Side-chain edits to a nanobody against a Vibrio Orf172 domain protein

The target was a bacteriophage T5 Orf172 DNA-binding domain-containing protein from Vibrio, possibly just one domain of it. The site was a largely helical surface with adjoining loops, mixing aromatic, aliphatic and polar side chains.

Target sequence: MTKESKAEGCIYIILNGTNPNEIKIGLTVDPPQRLKSLFSTSVPAPFIPKKIWYVDDMREAEKIAHCYMDGHRINKKREFFFLVTPSMSHQWAKPDSEMCGFDSADFYIDQYAEVIEEHWSSNGINFKRINVASCFKSKWNN

Starting nanobody: DVQLQASGGGSVQAGGSLRLSCVASQNIDRFFVLGWYRQVPGSQRERVALILGGPISYAGSVEGRFTISRDNAKNSIYLQMNNLKPEDSAVYYCRAGNGRDYWGQGTQVTVSS

Folding the sequences together gives this model.
């Protein structure tokens, strides 16, 4: 079977600025423009960019990531996910660390990101992590 | 401090089965990360199976043959390994963590053809 519409682009993970247990996993061909539009909308707080990847098939890459995280989907019609589901909320209390709230989110996001990357590799998706801070600093000064 | 004791390794012929166990010194439902990794000498430790909160994932080479599970009452995680192949031979390590990672000491699995 031939895939006729591979489209390279980016996959991103962004964290809800008002809820550290909520992320969005999405795709874009222009991460700076996408994040700029999220900042300038009427949402109560900005989303916080956590991970960005270049991928050589962004639709398949997003589908793979969403499939892996599907059990954490907050609303079946939306692309938002719990880091820790309500049934596992005791794990959010972080018994071996004093991380809490937004600082703790990085730990969970890092674990999910590593597994997502392994799934991409297993499915023949090539990817490269983009440094979030470098992307915004360089692109914004242009 | 948390201690993990891995066991259940051994020698089997190809096509055989083994069940690995890992017993924690504390209640495992406090850990976000529960999993099994394996290592062949000279290679990096590789993921075999993970539970991250809810989602379970497997390395592609073992999917359909291995099953990770947990028993909170026994503070244990397990790896049921079916249809074993010589390339599954390795030292298997259990992992548990929530911020800080804890590792078992390893249990050897050897699959002969």
């Amino acid at each position: 079977m031939t895939k006729e519409s591979k489209a390279e682009g980016c996959i991103y993970i962004i964290l809800n600025g008002t809820n550290p247990n909520e992320i969005k996993i999405g795709l874009t061909v222009d991460p700076p423009q996408r994040l700029k539009s999220l900042f300038s909308t009427s949402v109560p707080a900005p989303f916080i960019p956590k991970k960005i990847w270049y991928v050589d098939d962004m639709r398949e890459a997003e589908k793979i990531a969403h499939c892996y995280m599907d059990g954490h989907r907050i609303n079946k019609k939306r692309e938002f996910f719990f880091l820790v589901t309500p049934s596992m909320s005791h794990q959010w209390a972080k018994p071996d660390s004093e991380m809490c709230g937004f600082d703790s989110a990085d730990f969970y996001i890092d674990q999910y990101a590593e597994v997502i990357e392994e799934h991409w590799s297993s499915n023949g998706i090539n990817f490269k992590r983009i440094n979030v801070a470098s992307c915004f600093k360089s692109k914004w000064n242009n | 401090d948390v201690q993990l004791q891995a066991s259940g390794g051994g020698s089997v012929q190809a096509g055989g089965s083994l069940r690995l166990s890992c017993v924690a010194s504390q209640n495992i439902d406090r850990f976000f990360v529960l999993g099994w990794y394996r290592q062949v000498p000279g290679s990096q430790r590789e993921r075999v199976a993970l539970i991250l909160g809810g989602p379970i994932s497997y390395a592609g080479s073992v999917e359909g043959r291995f099953t990770i599970s947990r028993d909170n009452a026994k503070n244990s995680i397990y790896l049921q390994m079916n249809n074993l192949k010589p390339e599954d031979s390795a030292v298997y390590y259990c992992r548990a963590g929530n911020g800080r990672d804890y590792w078992g000491q390893g249990t050897q699995v050897t699959v002969s053809s």

All structures and binding outcomes here were predicted by computation, and none was measured in a laboratory. Residues are numbered sequentially along each chain, not by an antibody scheme. Each design was made from, and compared with, the best one so far, called the incumbent. Edits always refer to the binder.

1. Pro55→Asp replaced a CDR2 proline that lay against the target's Tyr68, His72 and Tyr112. The variant's predicted engagement with the target faded, and it could not be placed reliably. A carboxylate probably paid too much to shed its water among these aromatic rings.

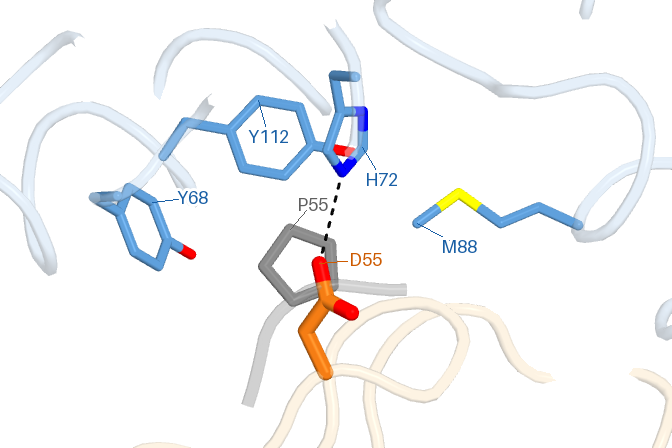
Pro55→Asp beside target Tyr68, His72, Met88 and Tyr112, with the old side chain gray, the new one orange and target residues blue. The close-ups each come from a single predicted structure, whose polar contacts are dashed; only those that persist from model to model count as bonds in the text.

2. Asp29→Phe/Gly53→Ala altered CDR1 and CDR2. Asp29 had rested on the target's His90, with a backbone hydrogen bond to it, while Gly53 grazed the target's Met88 and Gln91. The variant was predicted to bind less strongly than the incumbent. Its position on the target was uncertain, and the loss could not be assigned to either edit.

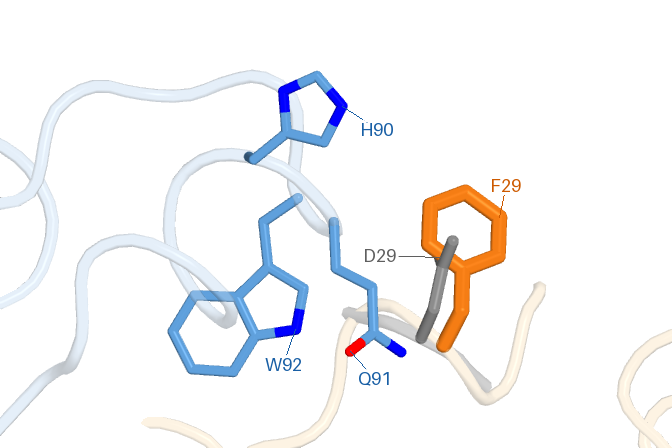
Asp29→Phe near target His90, Gln91 and Trp92.

3. Asp29→Glu kept the charge but lengthened the side chain that touched the target's His90. This binder was modelled as holding the target more loosely, with no dependable binding geometry. Charge alone was evidently not enough, and the shorter aspartate may have suited the local shape of CDR1.

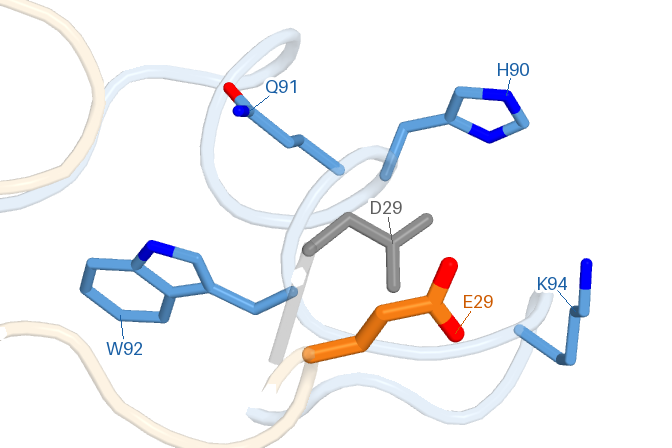
Asp29→Glu near target His90, Gln91, Trp92 and Lys94.

4. Pro55→Gly removed the ring that met the target's Tyr68, His72 and Tyr112. The edit shifted predicted binding favorably, and this design became the incumbent. Gly55 only brushed the target's His72 and Thr85, but the binder's Gly53 now hydrogen-bonded to Thr85, including backbone to backbone, and its Phe32 reached the target's Val84. Binder Asp29 lost its packing on target His90, and binder Phe31 and Asn98 lost hydrogen bonds to target Gln91. A more flexible CDR2 probably settled closer to the Thr85 loop.

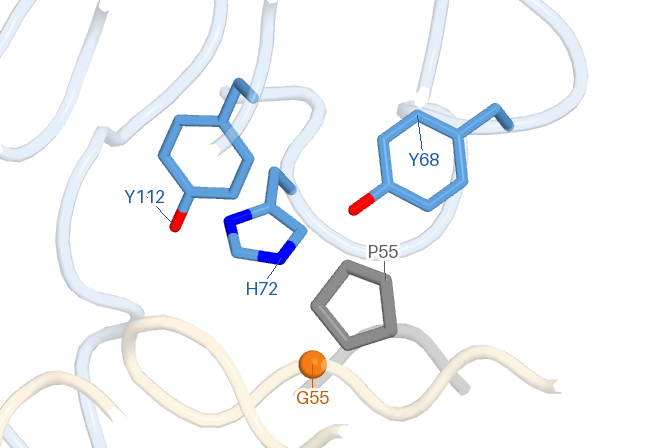
Pro55→Gly beside target Tyr68, His72 and Tyr112.

5. Asp29→Leu/Gly55→Lys changed an aspartate now resting on the target's Gln91 and the glycine near its His72 and Thr85. Predicted engagement fell sharply, and no trustworthy complex emerged. Both positions had already fared poorly in other substitutions, so either the loss of aspartate or the long, charged lysine could have been responsible.

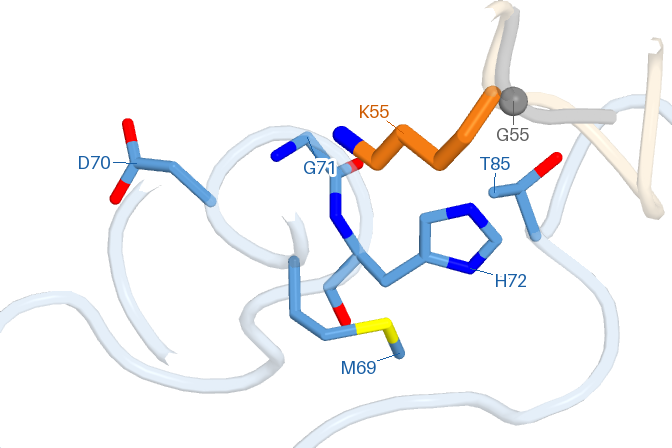
Gly55→Lys, laid onto the earlier design's pose, near target Met69, Asp70, Gly71, His72 and Thr85.

6. Gly54→Pro/Gly99→Pro replaced a CDR2 glycine in slight contact with the target's Thr85 and Met88, and a CDR3 glycine at the edge of its Phe107. The variant was expected to bind far less strongly than the incumbent, and its placement was unresolved. Proline restricts the backbone and removes an amide hydrogen, which might have distorted either loop.

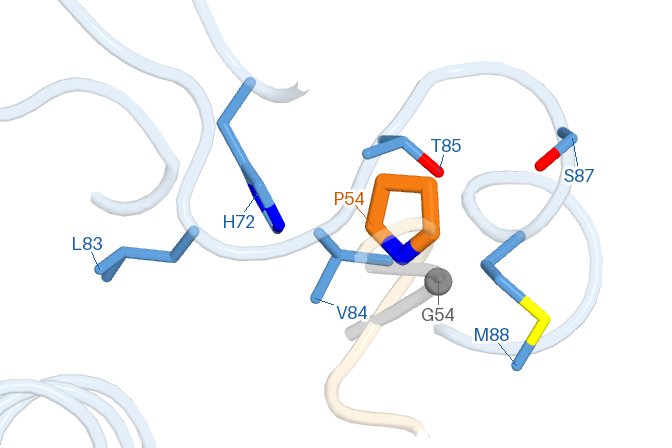
Gly54→Pro, laid onto the earlier design's pose, near target His72, Val84, Thr85 and Met88.

7. Phe32→Trp/Leu52→Ile changed two central hydrophobic residues. Phe32 had nestled against the target's Val84, Tyr108, Gln111 and Tyr112. Leu52 shared the last two and made a backbone hydrogen bond to Tyr112. The computed hold on the target was much looser, with no reliable pose. A larger ring or a branch nearer the backbone may have spoiled a close fit, though the effects were not separated.

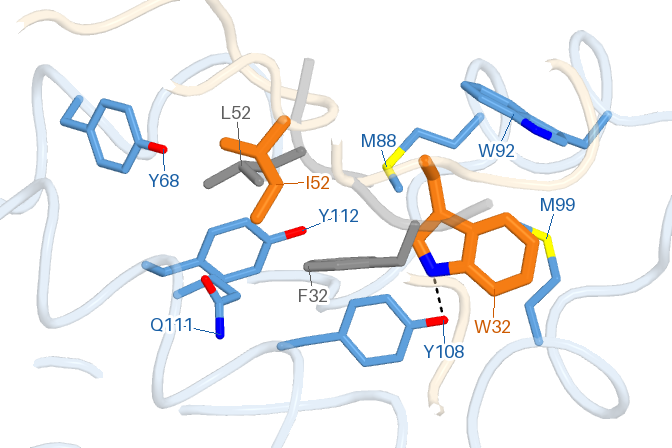
Phe32→Trp/Leu52→Ile among target Tyr68, Met88, Tyr108, Gln111 and Tyr112.

8. Gly53→Asn added a side chain to the residue whose backbone hydrogen-bonded to the target's Thr85. In the incumbent, it shifted predicted binding very unfavorably and left the docking in doubt. With glycines at binder positions 54 and 55, the loop may have approached Thr85 in a shape that left no room for asparagine.

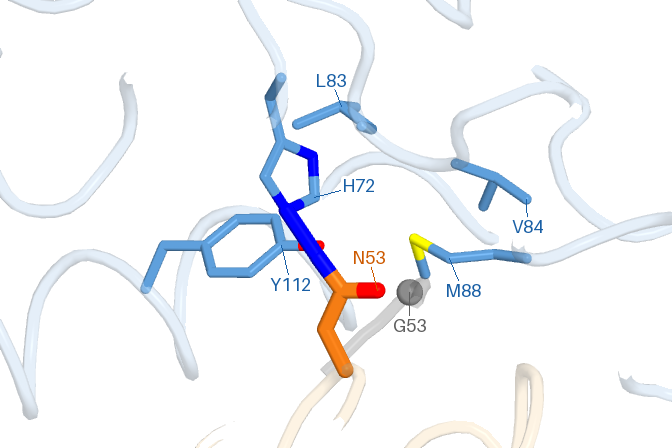
Gly53→Asn near target His72, Leu83, Val84, Met88 and Tyr112.

9. Leu50→Phe/Asn98→Tyr enlarged a CDR2 leucine that just reached the target's Val115 and a CDR3 asparagine hydrogen-bonded to its Tyr108. The variant's modelled engagement dropped steeply, and it found no convincing position. Crowding by either ring, or loss of the asparagine's hydrogen bond, was a plausible cause.

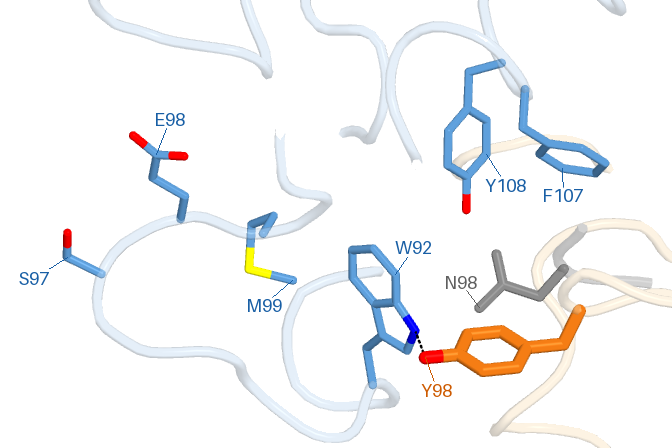
Asn98→Tyr near target Trp92, Glu98, Met99, Phe107 and Tyr108.

10. Gly54→Arg put a long, positive side chain where glycine had skimmed the target's Thr85 and Met88. Predicted binding was far weaker than the incumbent's, and the complex was poorly defined. Together with the earlier proline design, this suggested that the turn needed glycine's small size or backbone freedom.

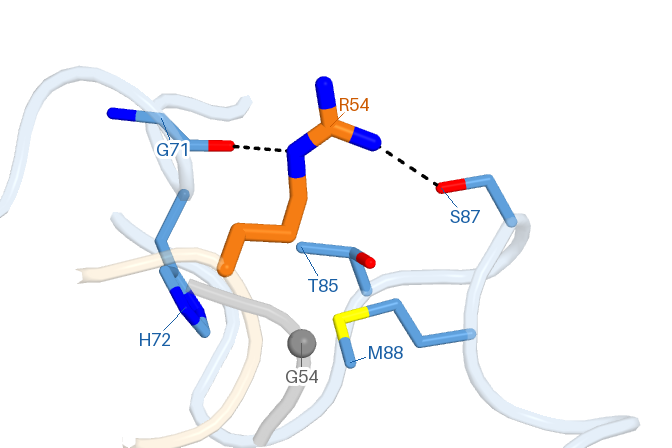
Gly54→Arg near target Gly71, His72, Thr85, Ser87 and Met88.

11. Gly54→Ala/Arg95→Asn added only a methyl group beside the target's Thr85 and Met88, and shortened a CDR3 arginine hydrogen-bonded to its Gln111. This binder was predicted to hold the target much more loosely, without a settled orientation. That agreed with a need for glycine at position 54, but losing the arginine could equally have explained it.

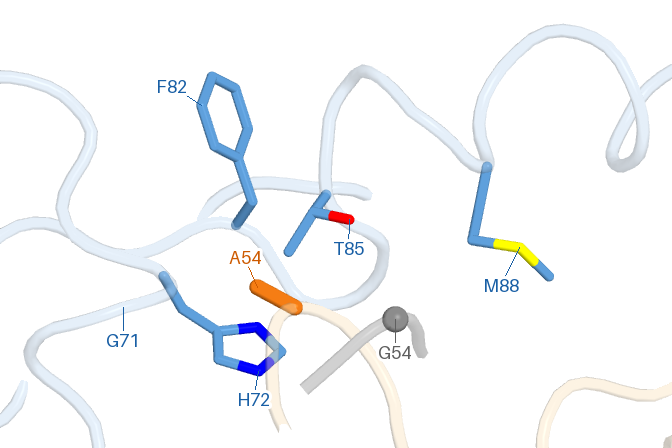
Gly54→Ala, laid onto the earlier design's pose, near target Gly71, His72, Phe82, Thr85 and Met88.

12. Ser57→Thr/Gly99→Arg changed a CDR2 serine lying against the target's Tyr68 and the CDR3 glycine near its Phe107. The pair moved predicted binding in a favorable direction, and both were carried forward. Thr57 kept the Tyr68 contact and added the target's Val115, while Arg99 lay against Phe107. The binder's Arg70 lost contact with the target's Met88. Threonine's methyl suits a valine neighbor, and arginine can cover an aromatic face, so either or both may have helped.

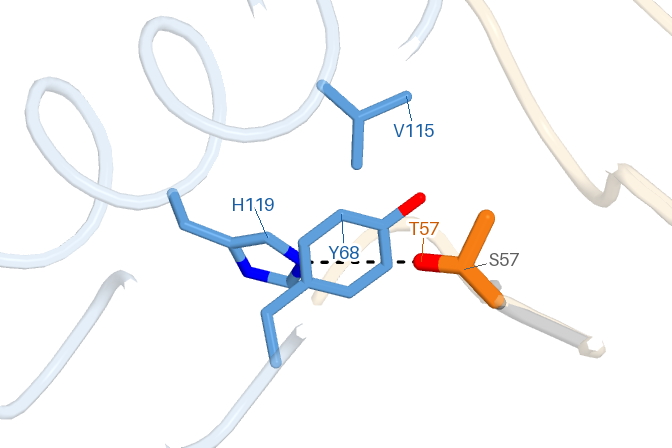
Ser57→Thr near target Tyr68, Val115 and His119.

13. Thr57→Ile/Arg99→Val put purely hydrophobic side chains in place of the threonine on the target's Tyr68 and Val115 and the arginine on its Phe107. Predicted engagement faded badly, and the binder could not be located with confidence. Hydrophobic neighbors were apparently not reason enough to go nonpolar. The threonine's hydroxyl or the arginine's reach and charge may have mattered.

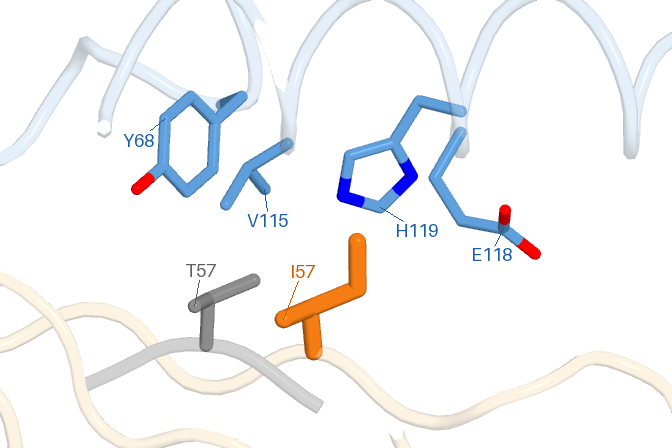
Thr57→Ile near target Tyr68, Val115, Glu118 and His119.

14. Gly53→Asn/Gly55→Pro replaced the glycine hydrogen-bonded to the target's Thr85 and the one lightly touching its His72. The variant was predicted to bind more strongly and became the incumbent. Asn53 sat against the target's His72, Val84 and Thr85 and hydrogen-bonded to the Thr85 backbone. Pro55 met the target's Tyr68, Met69, His72 and Tyr112. Binder Phe32 gained target Met88, while binder Val33, Arg47 and Thr57 lost packing on target Phe107, Val115 and Tyr68, respectively.

The result was notable because asparagine alone had fared badly in design 8, and removing proline had helped in design 4. Proline may have held the turn in a shape that accommodated asparagine, although Thr57 and Arg99 had also entered the binder since those designs.

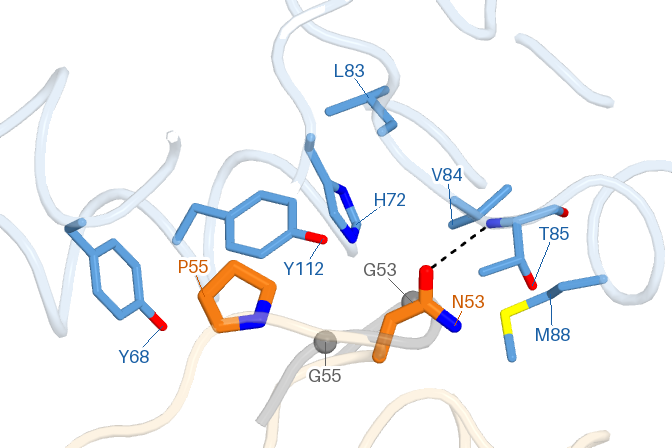
Gly53→Asn/Gly55→Pro among target Tyr68, His72, Val84, Thr85 and Tyr112.

15. Asn53→Asp exchanged an amide for a similarly sized carboxylate beside the target's His72, Val84 and Thr85. The modelled hold on the target tightened, and the edit was kept. Asp53 retained the hydrogen bond to the Thr85 backbone, added another to that residue, and touched the target's Val84 and Met88 but no longer His72. Binder Phe32 traded target Met88 for Phe107, and binder Leu52 lost its backbone hydrogen bond to target Tyr112. A carboxylate is a strong acceptor, which probably suited the backbone amide and hydroxyl of Thr85.

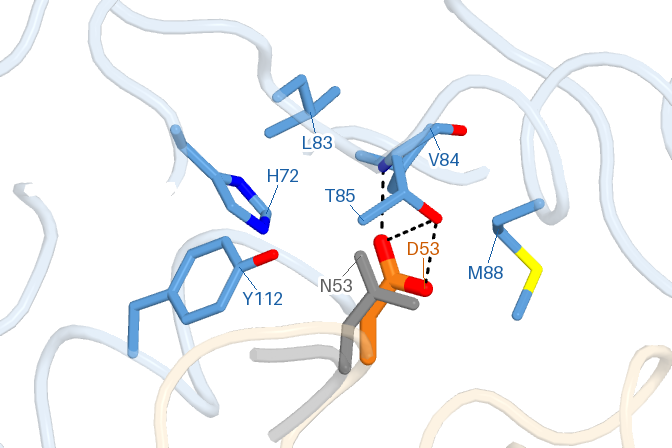
Asn53→Asp near target His72, Val84, Thr85 and Met88.

16. Leu52→Phe enlarged the residue seated on the target's Gln111 and Tyr112. The edit caused a large unfavorable shift in predicted binding, and no credible pose remained. Since the isoleucine-containing design had also lost heavily, this spot probably required leucine's shape as well as its hydrophobicity.

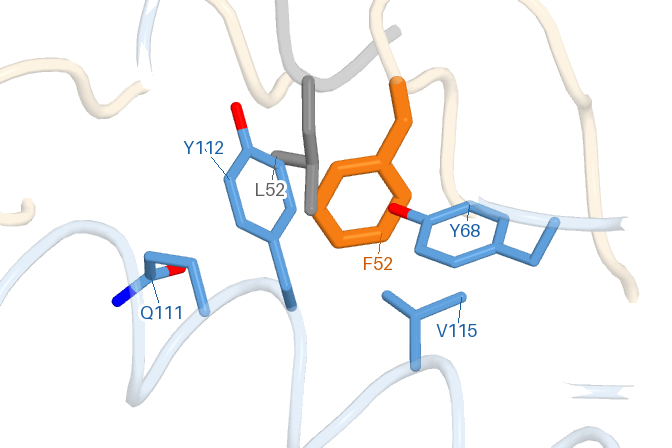
Leu52→Phe near target Tyr68, Gln111, Tyr112 and Val115.

17. Ile56→Leu moved the branch point of a CDR2 side chain in marginal contact with the target's Tyr68. Predicted engagement weakened, and the incumbent stood. Leu56 remained just as peripheral. Binder Arg30 gained a backbone hydrogen bond to target Trp92, and binder Asp53 gained packing and a backbone hydrogen bond with target His72. However, binder Phe32 and Asp53 both left target Val84, and binder Pro55 left target Met69. These mixed changes did not clearly explain the loss, though the edit may have nudged the whole loop.

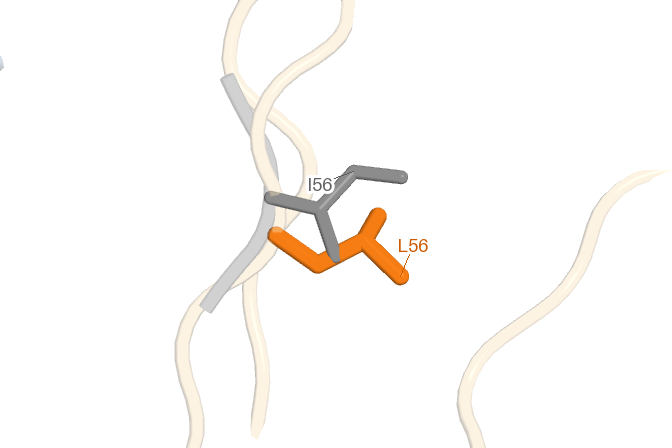
Ile56→Leu, with no target residue close enough to be drawn.

The best design overall was design 15, which differed from the start by Gly53→Asp/Ser57→Thr/Gly99→Arg, with Pro55 removed and later restored. It was predicted to bind far better than the starting nanobody, and its interface was modelled with confidence.

Final sequence: DVQLQASGGGSVQAGGSLRLSCVASQNIDRFFVLGWYRQVPGSQRERVALILDGPITYAGSVEGRFTISRDNAKNSIYLQMNNLKPEDSAVYYCRAGNRRDYWGQGTQVTVSS

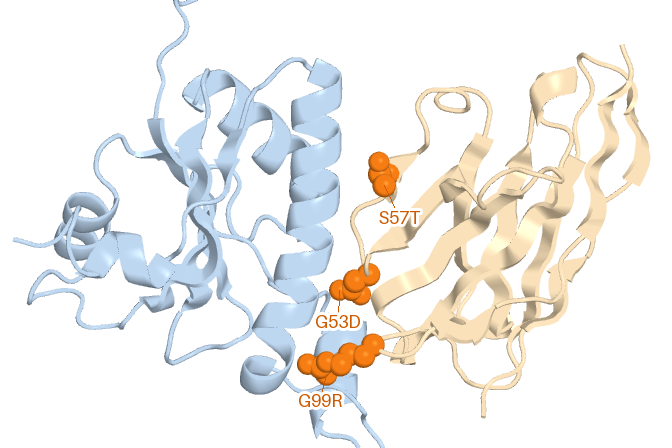
The whole final complex, with the target pale blue, the binder pale orange and side chains that differ from the start as orange spheres.

The predictions favored a closely fitted hydrophobic center. Binder Phe32 covered target Val84, Phe107, Tyr108, Gln111 and Tyr112, with binder Leu52 beside it on Gln111 and Tyr112. In CDR2 they favored a short hydrogen-bond acceptor at position 53, best of all aspartate, facing target Thr85. This went with glycine at 54, proline at 55 against target Tyr68, Met69, His72 and Tyr112, and isoleucine at 56.

Around that center, the favored residues combined packing with polarity. Binder Thr57 touched target Val115 and hydrogen-bonded to His119, and framework Arg47 formed a salt bridge with target Glu118. In CDR3, Asn98 rested on target Met99 and Arg99 on target Phe107.

The predictions argued against a larger ring at binder position 52, any of the tested replacements for Gly54 or Asp29, and charge at 55. They also disfavored designs with added aromatic bulk at 32, 50 or 98, or with 57 and 99 both made nonpolar, although those edits were tested only in pairs. Positions 53 and 55 were best chosen together, since a side chain at 53 was favored only in designs that also carried Pro55.